Biochemist: The target is an RNA-binding S4 domain-containing protein from a Rhodobiaceae bacterium.

Target sequence: MLTTTDALAETISAQRVDLWLWHARFAPTRTRASAFVREGRVRINKVKAKRASALVRIGDVITFASPRDVRVIRVEAISDRRLGAPAAAELYTEVGESIPQHN

Starting nanobody, numbered sequentially along the chain: QVQLQESGGGLVQAGGSLRLSCAASGRGFIIQAMAWFRQTPGKEREFVAAIYWVDSTTLYADSVKGRLTISRGNAKNTVSLQMNVLKPDDTAVYYCAALAVPGKKLSFYWGQGTQVTVSS

The predicted pose of the binder on its target:
């Protein structure tokens, strides 16, 4: 039985990575998102996703390799639908671009 | 910010039914889960039911299982609580809660509450 709001937050549902990528606009279609995963372009918490149905949760780190760059992002939210660009940006935070400078 | 508005509370005879609704509104937020809690004077809020947004998985407190049903409403960002076979012990203020992400920070938001009174 849940007795606190913290317990509820700890049990937030997972989503298939292909759906999440499509919802967050990392791919133009669900089919392209699935293909990216099967082509070995996607890691979840440093582990290559073997299937498009691999699950992501809030707090997971996704590495997405494209021909132009490699993006490292943290999942901040999960949507039940594909969002427009401003809202989609709220689903994640870029991680690797915030490397502290040692000066 | 996320604002929550409950509706549907009231007075009902034991054995009767009520349907509570809650709508979430605001700017730039994404619902992760919605829930109902209830509180009687002198006691802490207790969990009643929750629904996770993405897969519609539901959870219930043991005391309400089989009698209360949580579901997503027809309108965007809404949740309903169908309350059947109500008992005097179900009398409480019912609070809607939402676990949501405005500004990339997962937080809980609470409604003002709606009174449910079950007379014997």

Structural biologist: Every structure and effect on binding here is a computed prediction, presumably a reasonable guess, but never a measurement.

Biochemist: What does L106F do, in the binder's CDR3?

Structural biologist: It is predicted to diminish binding sharply. Leu106 rests against the target's Ile12, and with phenylalanine the model finds no convincing placement for the binder. The rigid ring may be too bulky there.

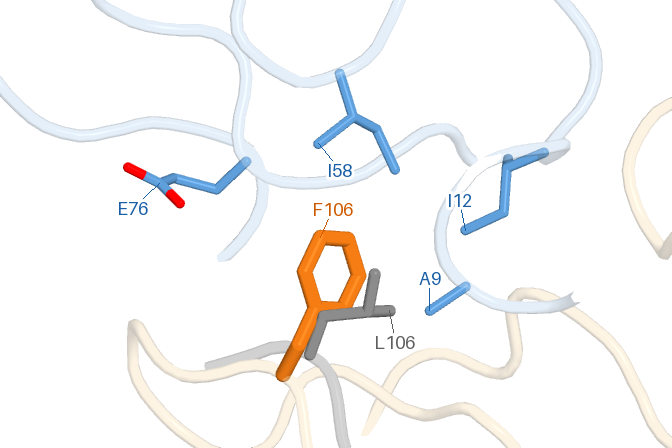
L106F near the target's Ala9, Ile12, Ile58 and Glu76, with the old side chain gray, the new one orange and target residues blue. These views use one predicted model apiece and draw its polar contacts as dashes; the text goes by what most predictions agree on, which may be fewer bonds.

Biochemist: And V101I, in the same loop?

Structural biologist: That design is far less likely to bind, by the model. Val101 touches the target's Ala77. Isoleucine adds only one carbon, yet no reliable complex emerges, which may mean a tight fit in this design.

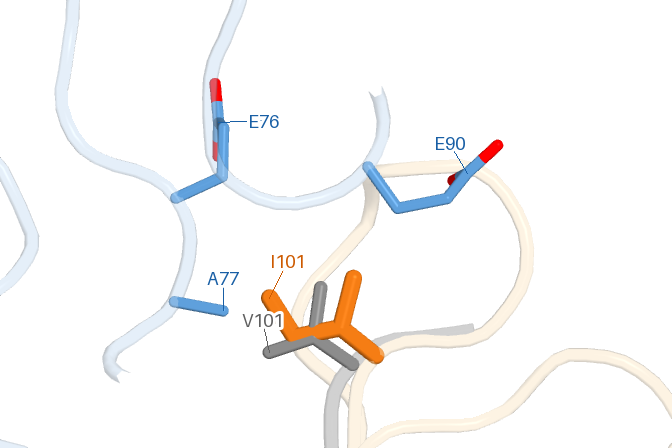
V101I beside the target's Glu76, Ala77 and Glu90.

Biochemist: How does Y52R fare, in CDR2?

Structural biologist: Predicted affinity is lower. Tyr52 hydrogen-bonds to the target's Thr11 and lies against Thr11 and Ile12. Arginine keeps the Ile12 contact and bonds to the backbone of Ile12 and Ala14, but the binder shifts. Its Ile30 leaves the target's Ala77 and Leu91, and its Asp55 loses a hydrogen bond to Ser13. Those losses seem to outweigh the new bonds.

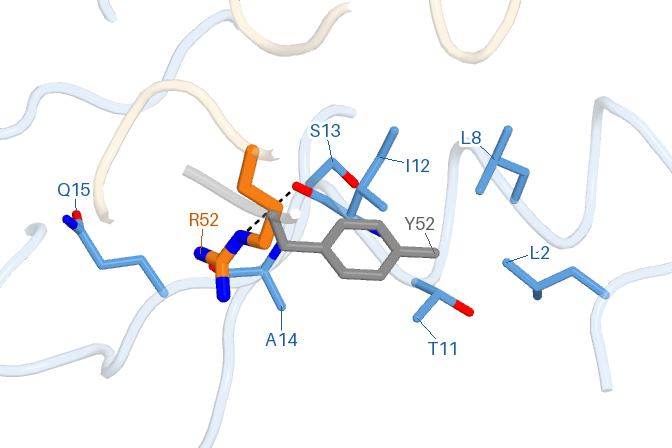
Y52R with the target's Thr11, Ile12, Ser13 and Ala14.

Biochemist: What about L99R+L106W, both in CDR3?

Structural biologist: The calculation strongly disfavors it. The binder's Leu99 covers the target's Ala9 and Ile12, Leu106 also meets Ile12, and the variant has no dependable pose. Either a charge on this nonpolar patch or a large ring at 106 could be responsible.

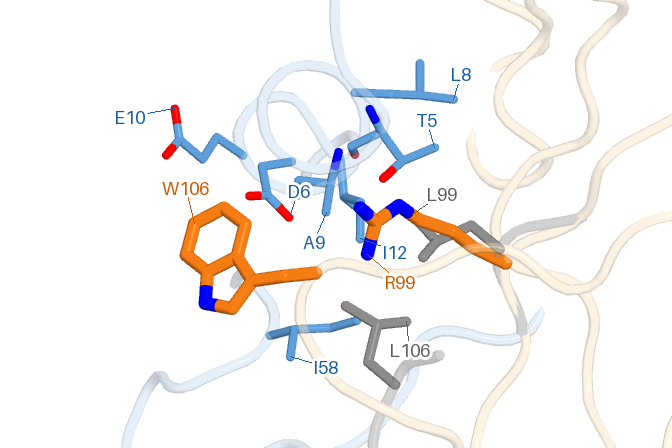
L99R+L106W laid onto the earlier design's pose, near the target's Leu8, Ala9, Ile12 and Ile58.

Biochemist: What comes of I30L+I31L, in CDR1?

Structural biologist: The pair is predicted to be harmful. Ile30 spans the target's Ala77 and Leu91, whereas leucine keeps only Leu91. Position 31 loses its faint touch on Ile78, and the salt bridge from the binder's Arg72 to the target's Asp80 disappears. Isoleucine's branching may suit this surface better, though the swaps can't be separated.

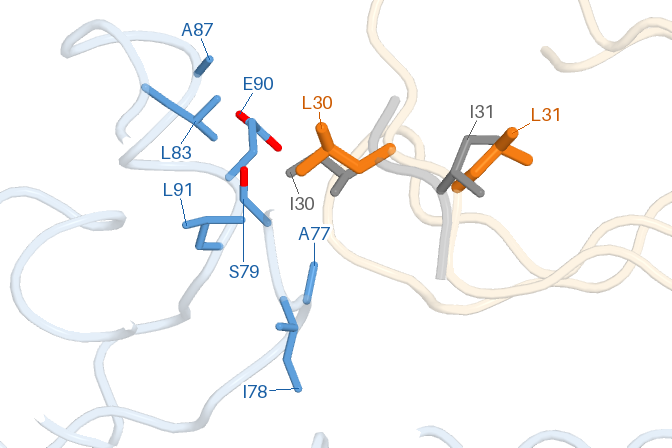
I30L+I31L near the target's Ala77, Ile78 and Leu91.

Biochemist: And A50P+K104E, in CDR2 and CDR3?

Structural biologist: Predicted affinity is much lower, and the binder has no trustworthy placement. Its Ala50 ordinarily touches the target's Leu8, while Lys104 lies along Glu76, Glu90 and Tyr92 and hydrogen-bonds to the backbone of Ala89 and Tyr92. Glutamate would bring negative charge among acids, and proline could distort the binder's strand.

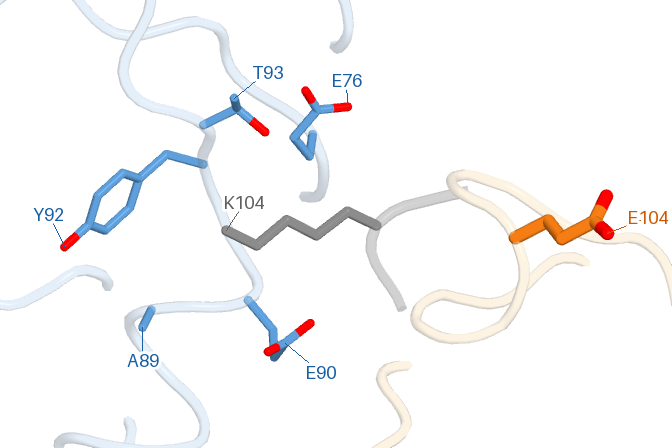
K104E laid onto the earlier design's pose, among the target's Glu76, Ala89, Glu90 and Tyr92.

Biochemist: What happens with Y52N+L99W?

Structural biologist: It is predicted to boost binding and becomes the running best. Asn52 stays against the target's Thr11 and hydrogen-bonds to its backbone and to Ser13, as suits a small amide beside a polar loop. Trp99 lies on Thr4 and Leu8, where leucine met Ala9 and Ile12. Nearby packing rearranges, with the binder's Phe47 gaining the target's Ala7 and its Phe108 leaving Thr5 and Leu8. Neither swap can take the credit alone.

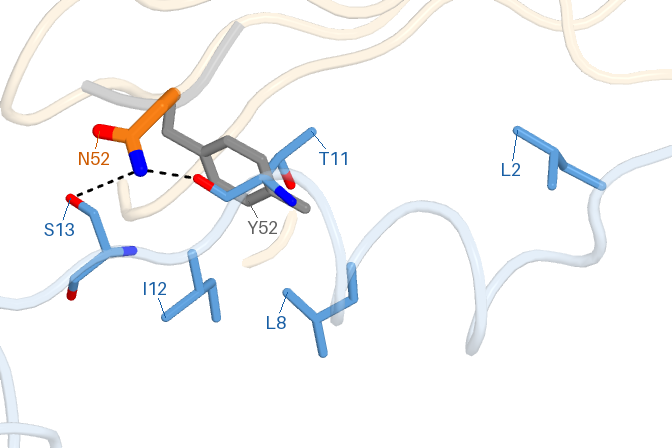
Y52N with the target's Leu8, Thr11, Ile12 and Ser13.

Biochemist: With those carried forward, what does Q32L+A50Y do?

Structural biologist: It is predicted to be very harmful. The binder's Gln32 nestles against the target's Ile58 and Ala77 and hydrogen-bonds to the backbone of Ile78, a bond leucine's side chain cannot make. Ala50 now sits against Thr11, where tyrosine may not fit. No credible complex forms, and either swap might explain that.

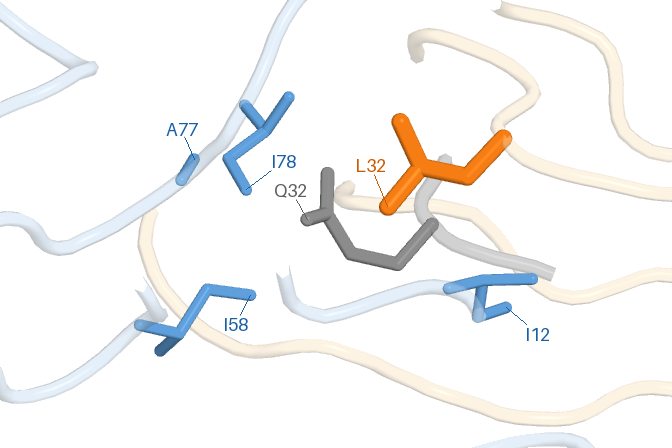
Q32L near the target's Ile12, Ile58, Ala77 and Ile78.

Biochemist: How about V54S, in CDR2?

Structural biologist: The calculation favors it, so it joins the running best. Val54 leans on the target's Ile78, while serine only grazes Ala14, Gln15, Ile78, Ser79 and Asp80. The binder's Trp99 gains the target's Ile12, but other contacts go, including the Asp55 bond to Ser13. The contacts don't clearly explain the gain, though a small hydroxyl may suit these largely polar surroundings.

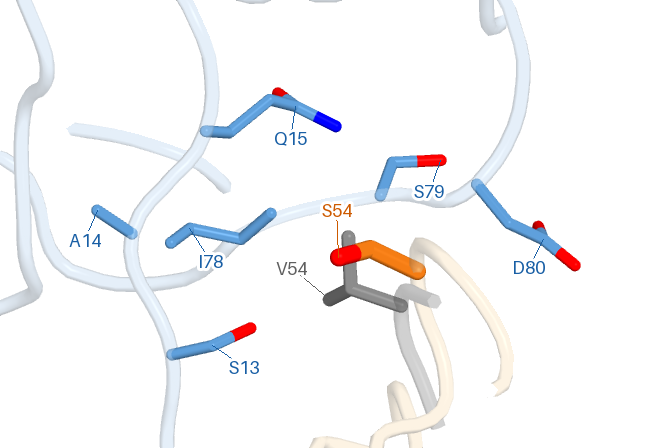
V54S among the target's Ala14, Gln15, Ile78, Ser79 and Asp80.

Biochemist: And S54R+F108Y on that background?

Structural biologist: By the model, it is much less likely to bind, and its position on the target is uncertain. Arginine could crowd the spot that Ser54 only brushes, despite the target's Asp80 nearby. In CDR3, Phe108 rests on the target's Thr4, where an added hydroxyl might be awkward. The two effects are entangled.

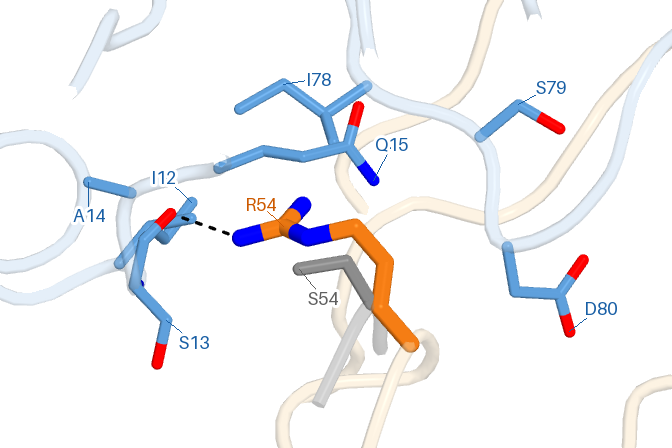
S54R near the target's Ser13, Gln15, Ile78 and Asp80.

Biochemist: What does F108L do by itself?

Structural biologist: Predicted affinity falls steeply. The contact at 108 moves from the target's Thr4 to Thr5, as does that of the binder's Phe37. Asn52 loses its bond to the backbone of the target's Thr11, and Lys104 comes off Glu76. I infer that the phenyl ring helps align the target's N-terminal segment on the binder.

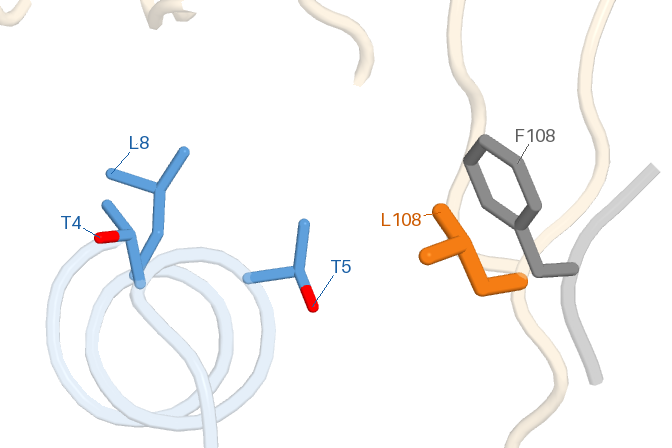
F108L beside the target's Thr4, Thr5 and Leu8.

Biochemist: And K104D?

Structural biologist: It is heavily disfavored by the calculation, with no believable pose. Lysine reaches past the target's Glu76 and Glu90 to bond to the backbone of Ala89 and Tyr92. Aspartate is short, cannot donate those bonds and probably repels the glutamates. The earlier design with glutamate here fits that reading.

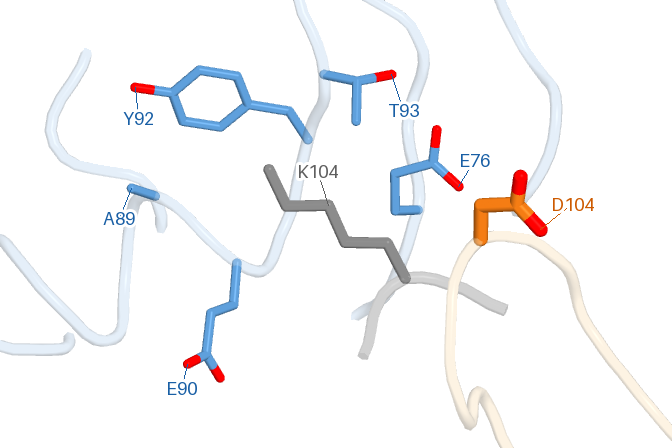
K104D among the target's Glu76, Ala89, Glu90 and Tyr92.

Biochemist: What about A33L, in CDR1?

Structural biologist: It is predicted to boost binding greatly and is carried into the running best. Ala33 has no lasting contact with the target, whereas leucine reaches Leu8 and Ile12. The binder's Phe37 also gains Leu8, its Gln32 gains Ile12, and its Ile30 regains Leu91. Leucine apparently fills a hydrophobic gap and settles its neighbors.

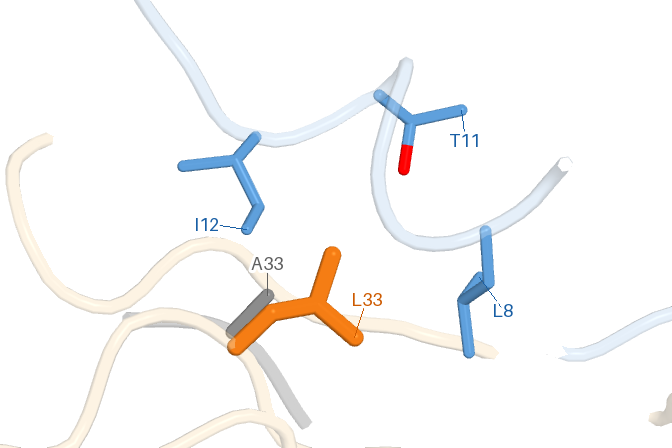
A33L with the target's Leu8, Thr11 and Ile12.

Biochemist: How does W99F compare with that?

Structural biologist: It is predicted to be harmless, with no clear gain, so Trp99 stays. Both rings cover the target's Thr5, Leu8, Ala9 and Ile12, but only tryptophan hydrogen-bonds to the backbone of Thr5. The nonpolar coverage seems to matter more than that bond.

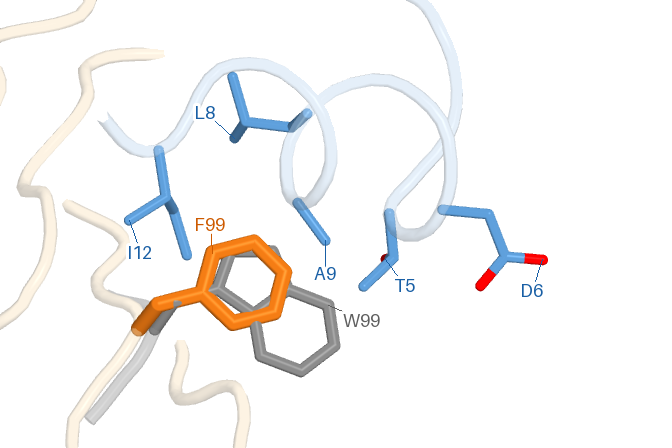
W99F against the target's Thr5, Leu8, Ala9 and Ile12.

Biochemist: What is the result of I30L+L106A?

Structural biologist: This design is far less likely to bind, according to the model. Leu30 loses the target's Ala77 and scarcely reaches Leu91. Ala106 gives up leucine's hold on Ile12 and Ile58. The side-chain bonds to the target's Ser13 from the binder's Asn52, Asp55 and Thr57 vanish too. Both swaps thin the hydrophobic packing, so either could contribute.

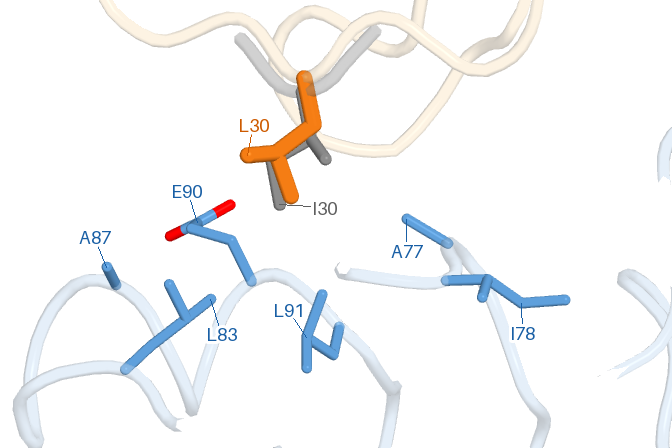
I30L near the target's Ala77, Ile78 and Leu91.

Biochemist: And N52R?

Structural biologist: The calculation disfavors it by a wide margin. Asn52 bonds to the backbone of the target's Thr11 and Ser13, and to Ser13's side chain. Arginine still touches Ile12 and Ser13, but of those bonds keeps only the one to Thr11. The binder's Ser54 picks up Ser13, while Asp55 and Thr57 lose it and Leu33 leaves Leu8. As with Y52R, the long, charged side chain seems to unsettle its neighbors.

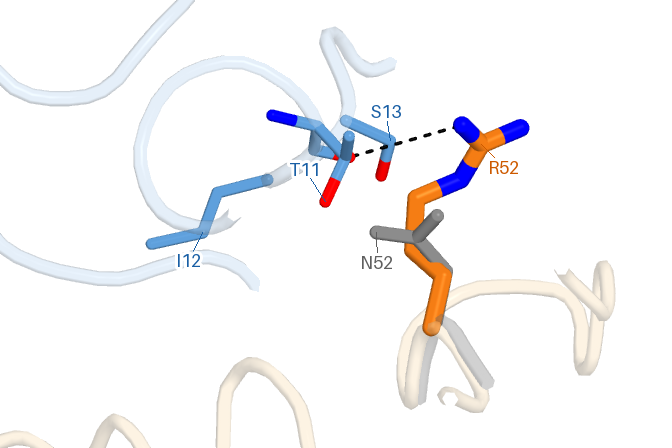
N52R beside the target's Thr11, Ile12 and Ser13.

Biochemist: How does V101I+F108T do?

Structural biologist: It is predicted to diminish binding. Ile101 keeps the target's Ala77 and adds Glu90, so isoleucine can be accommodated in this background. Thr108, however, hardly reaches Thr5, on which phenylalanine rests. The binder's Ile30 loses Ala77, Trp99 loses Ile12 and Leu106 loses Ile58. Either swap could be loosening the hydrophobic center.

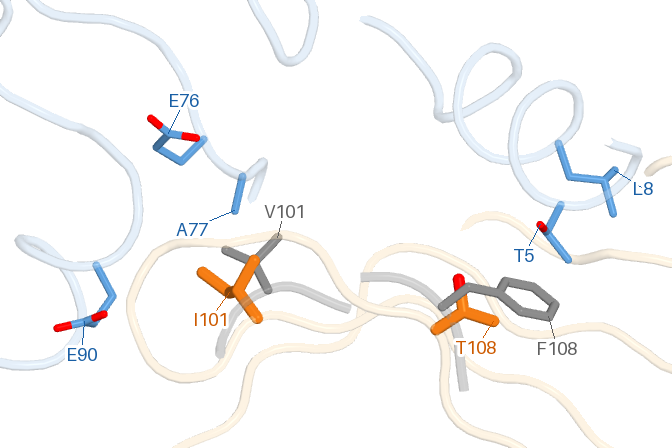
V101I+F108T with the target's Thr5, Leu8, Ala77 and Glu90.

Biochemist: What about W53H, in CDR2?

Structural biologist: Predicted affinity is far lower. Tryptophan and histidine both merely skim the target's Asp80, so the contacts don't explain it. Tryptophan may support the binder's own loop shape.

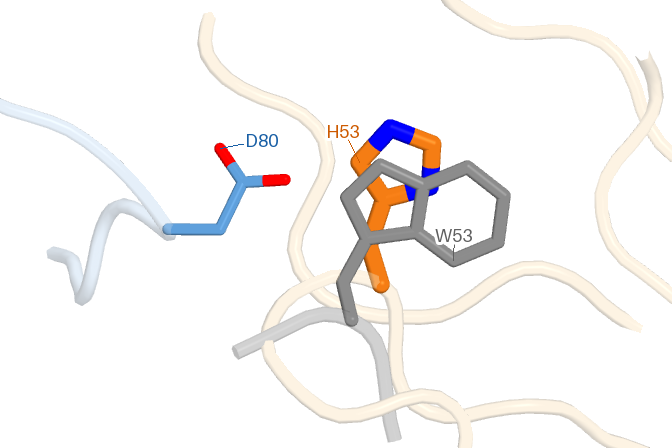
W53H near the target's Asp80.

Biochemist: Which design is best overall?

Structural biologist: The one carrying A33L+Y52N+V54S+L99W. Its predicted affinity is far higher than the starting design's, and its interface is modelled with confidence.

Its sequence: QVQLQESGGGLVQAGGSLRLSCAASGRGFIIQLMAWFRQTPGKEREFVAAINWSDSTTLYADSVKGRLTISRGNAKNTVSLQMNVLKPDDTAVYYCAAWAVPGKKLSFYWGQGTQVTVSS

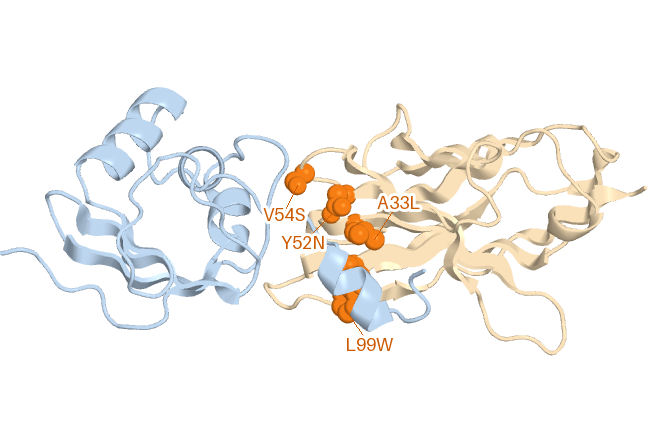
The whole final complex, with the target pale blue, the binder pale orange and the side chains that differ from the start as orange spheres.

Biochemist: So what does this target want from a binder?

Structural biologist: The predictions favor close hydrophobic cover over the target's Thr5, Leu8, Ala9 and Ile12. On the binder, that means leucine at 33 and 106, tryptophan or phenylalanine at 99 and phenylalanine at 108, backed by the framework's Phe37 and Phe47. The binder's Ile30 and Val101 extend that cover to the target's Ala77.

Around it they favor well-placed polar groups. The binder's Asn52, Asp55 and Thr57 converge on the target's Ser13, Gln32 bonds to the backbone of Ile78, and Arg72 pairs with Asp80. Lys104 supplies a long, positive side chain between the target's Glu76 and Glu90. The binder's position 54 does best small and polar, and 53 as tryptophan.

They disfavor acids at the binder's 104, arginine at 52, a ring at 106 and a smaller side chain at 108. Bulk at 50, arginine at 54 or 99, leucine at 30 or 32 and alanine at 106 also look risky, though those appear only in paired swaps.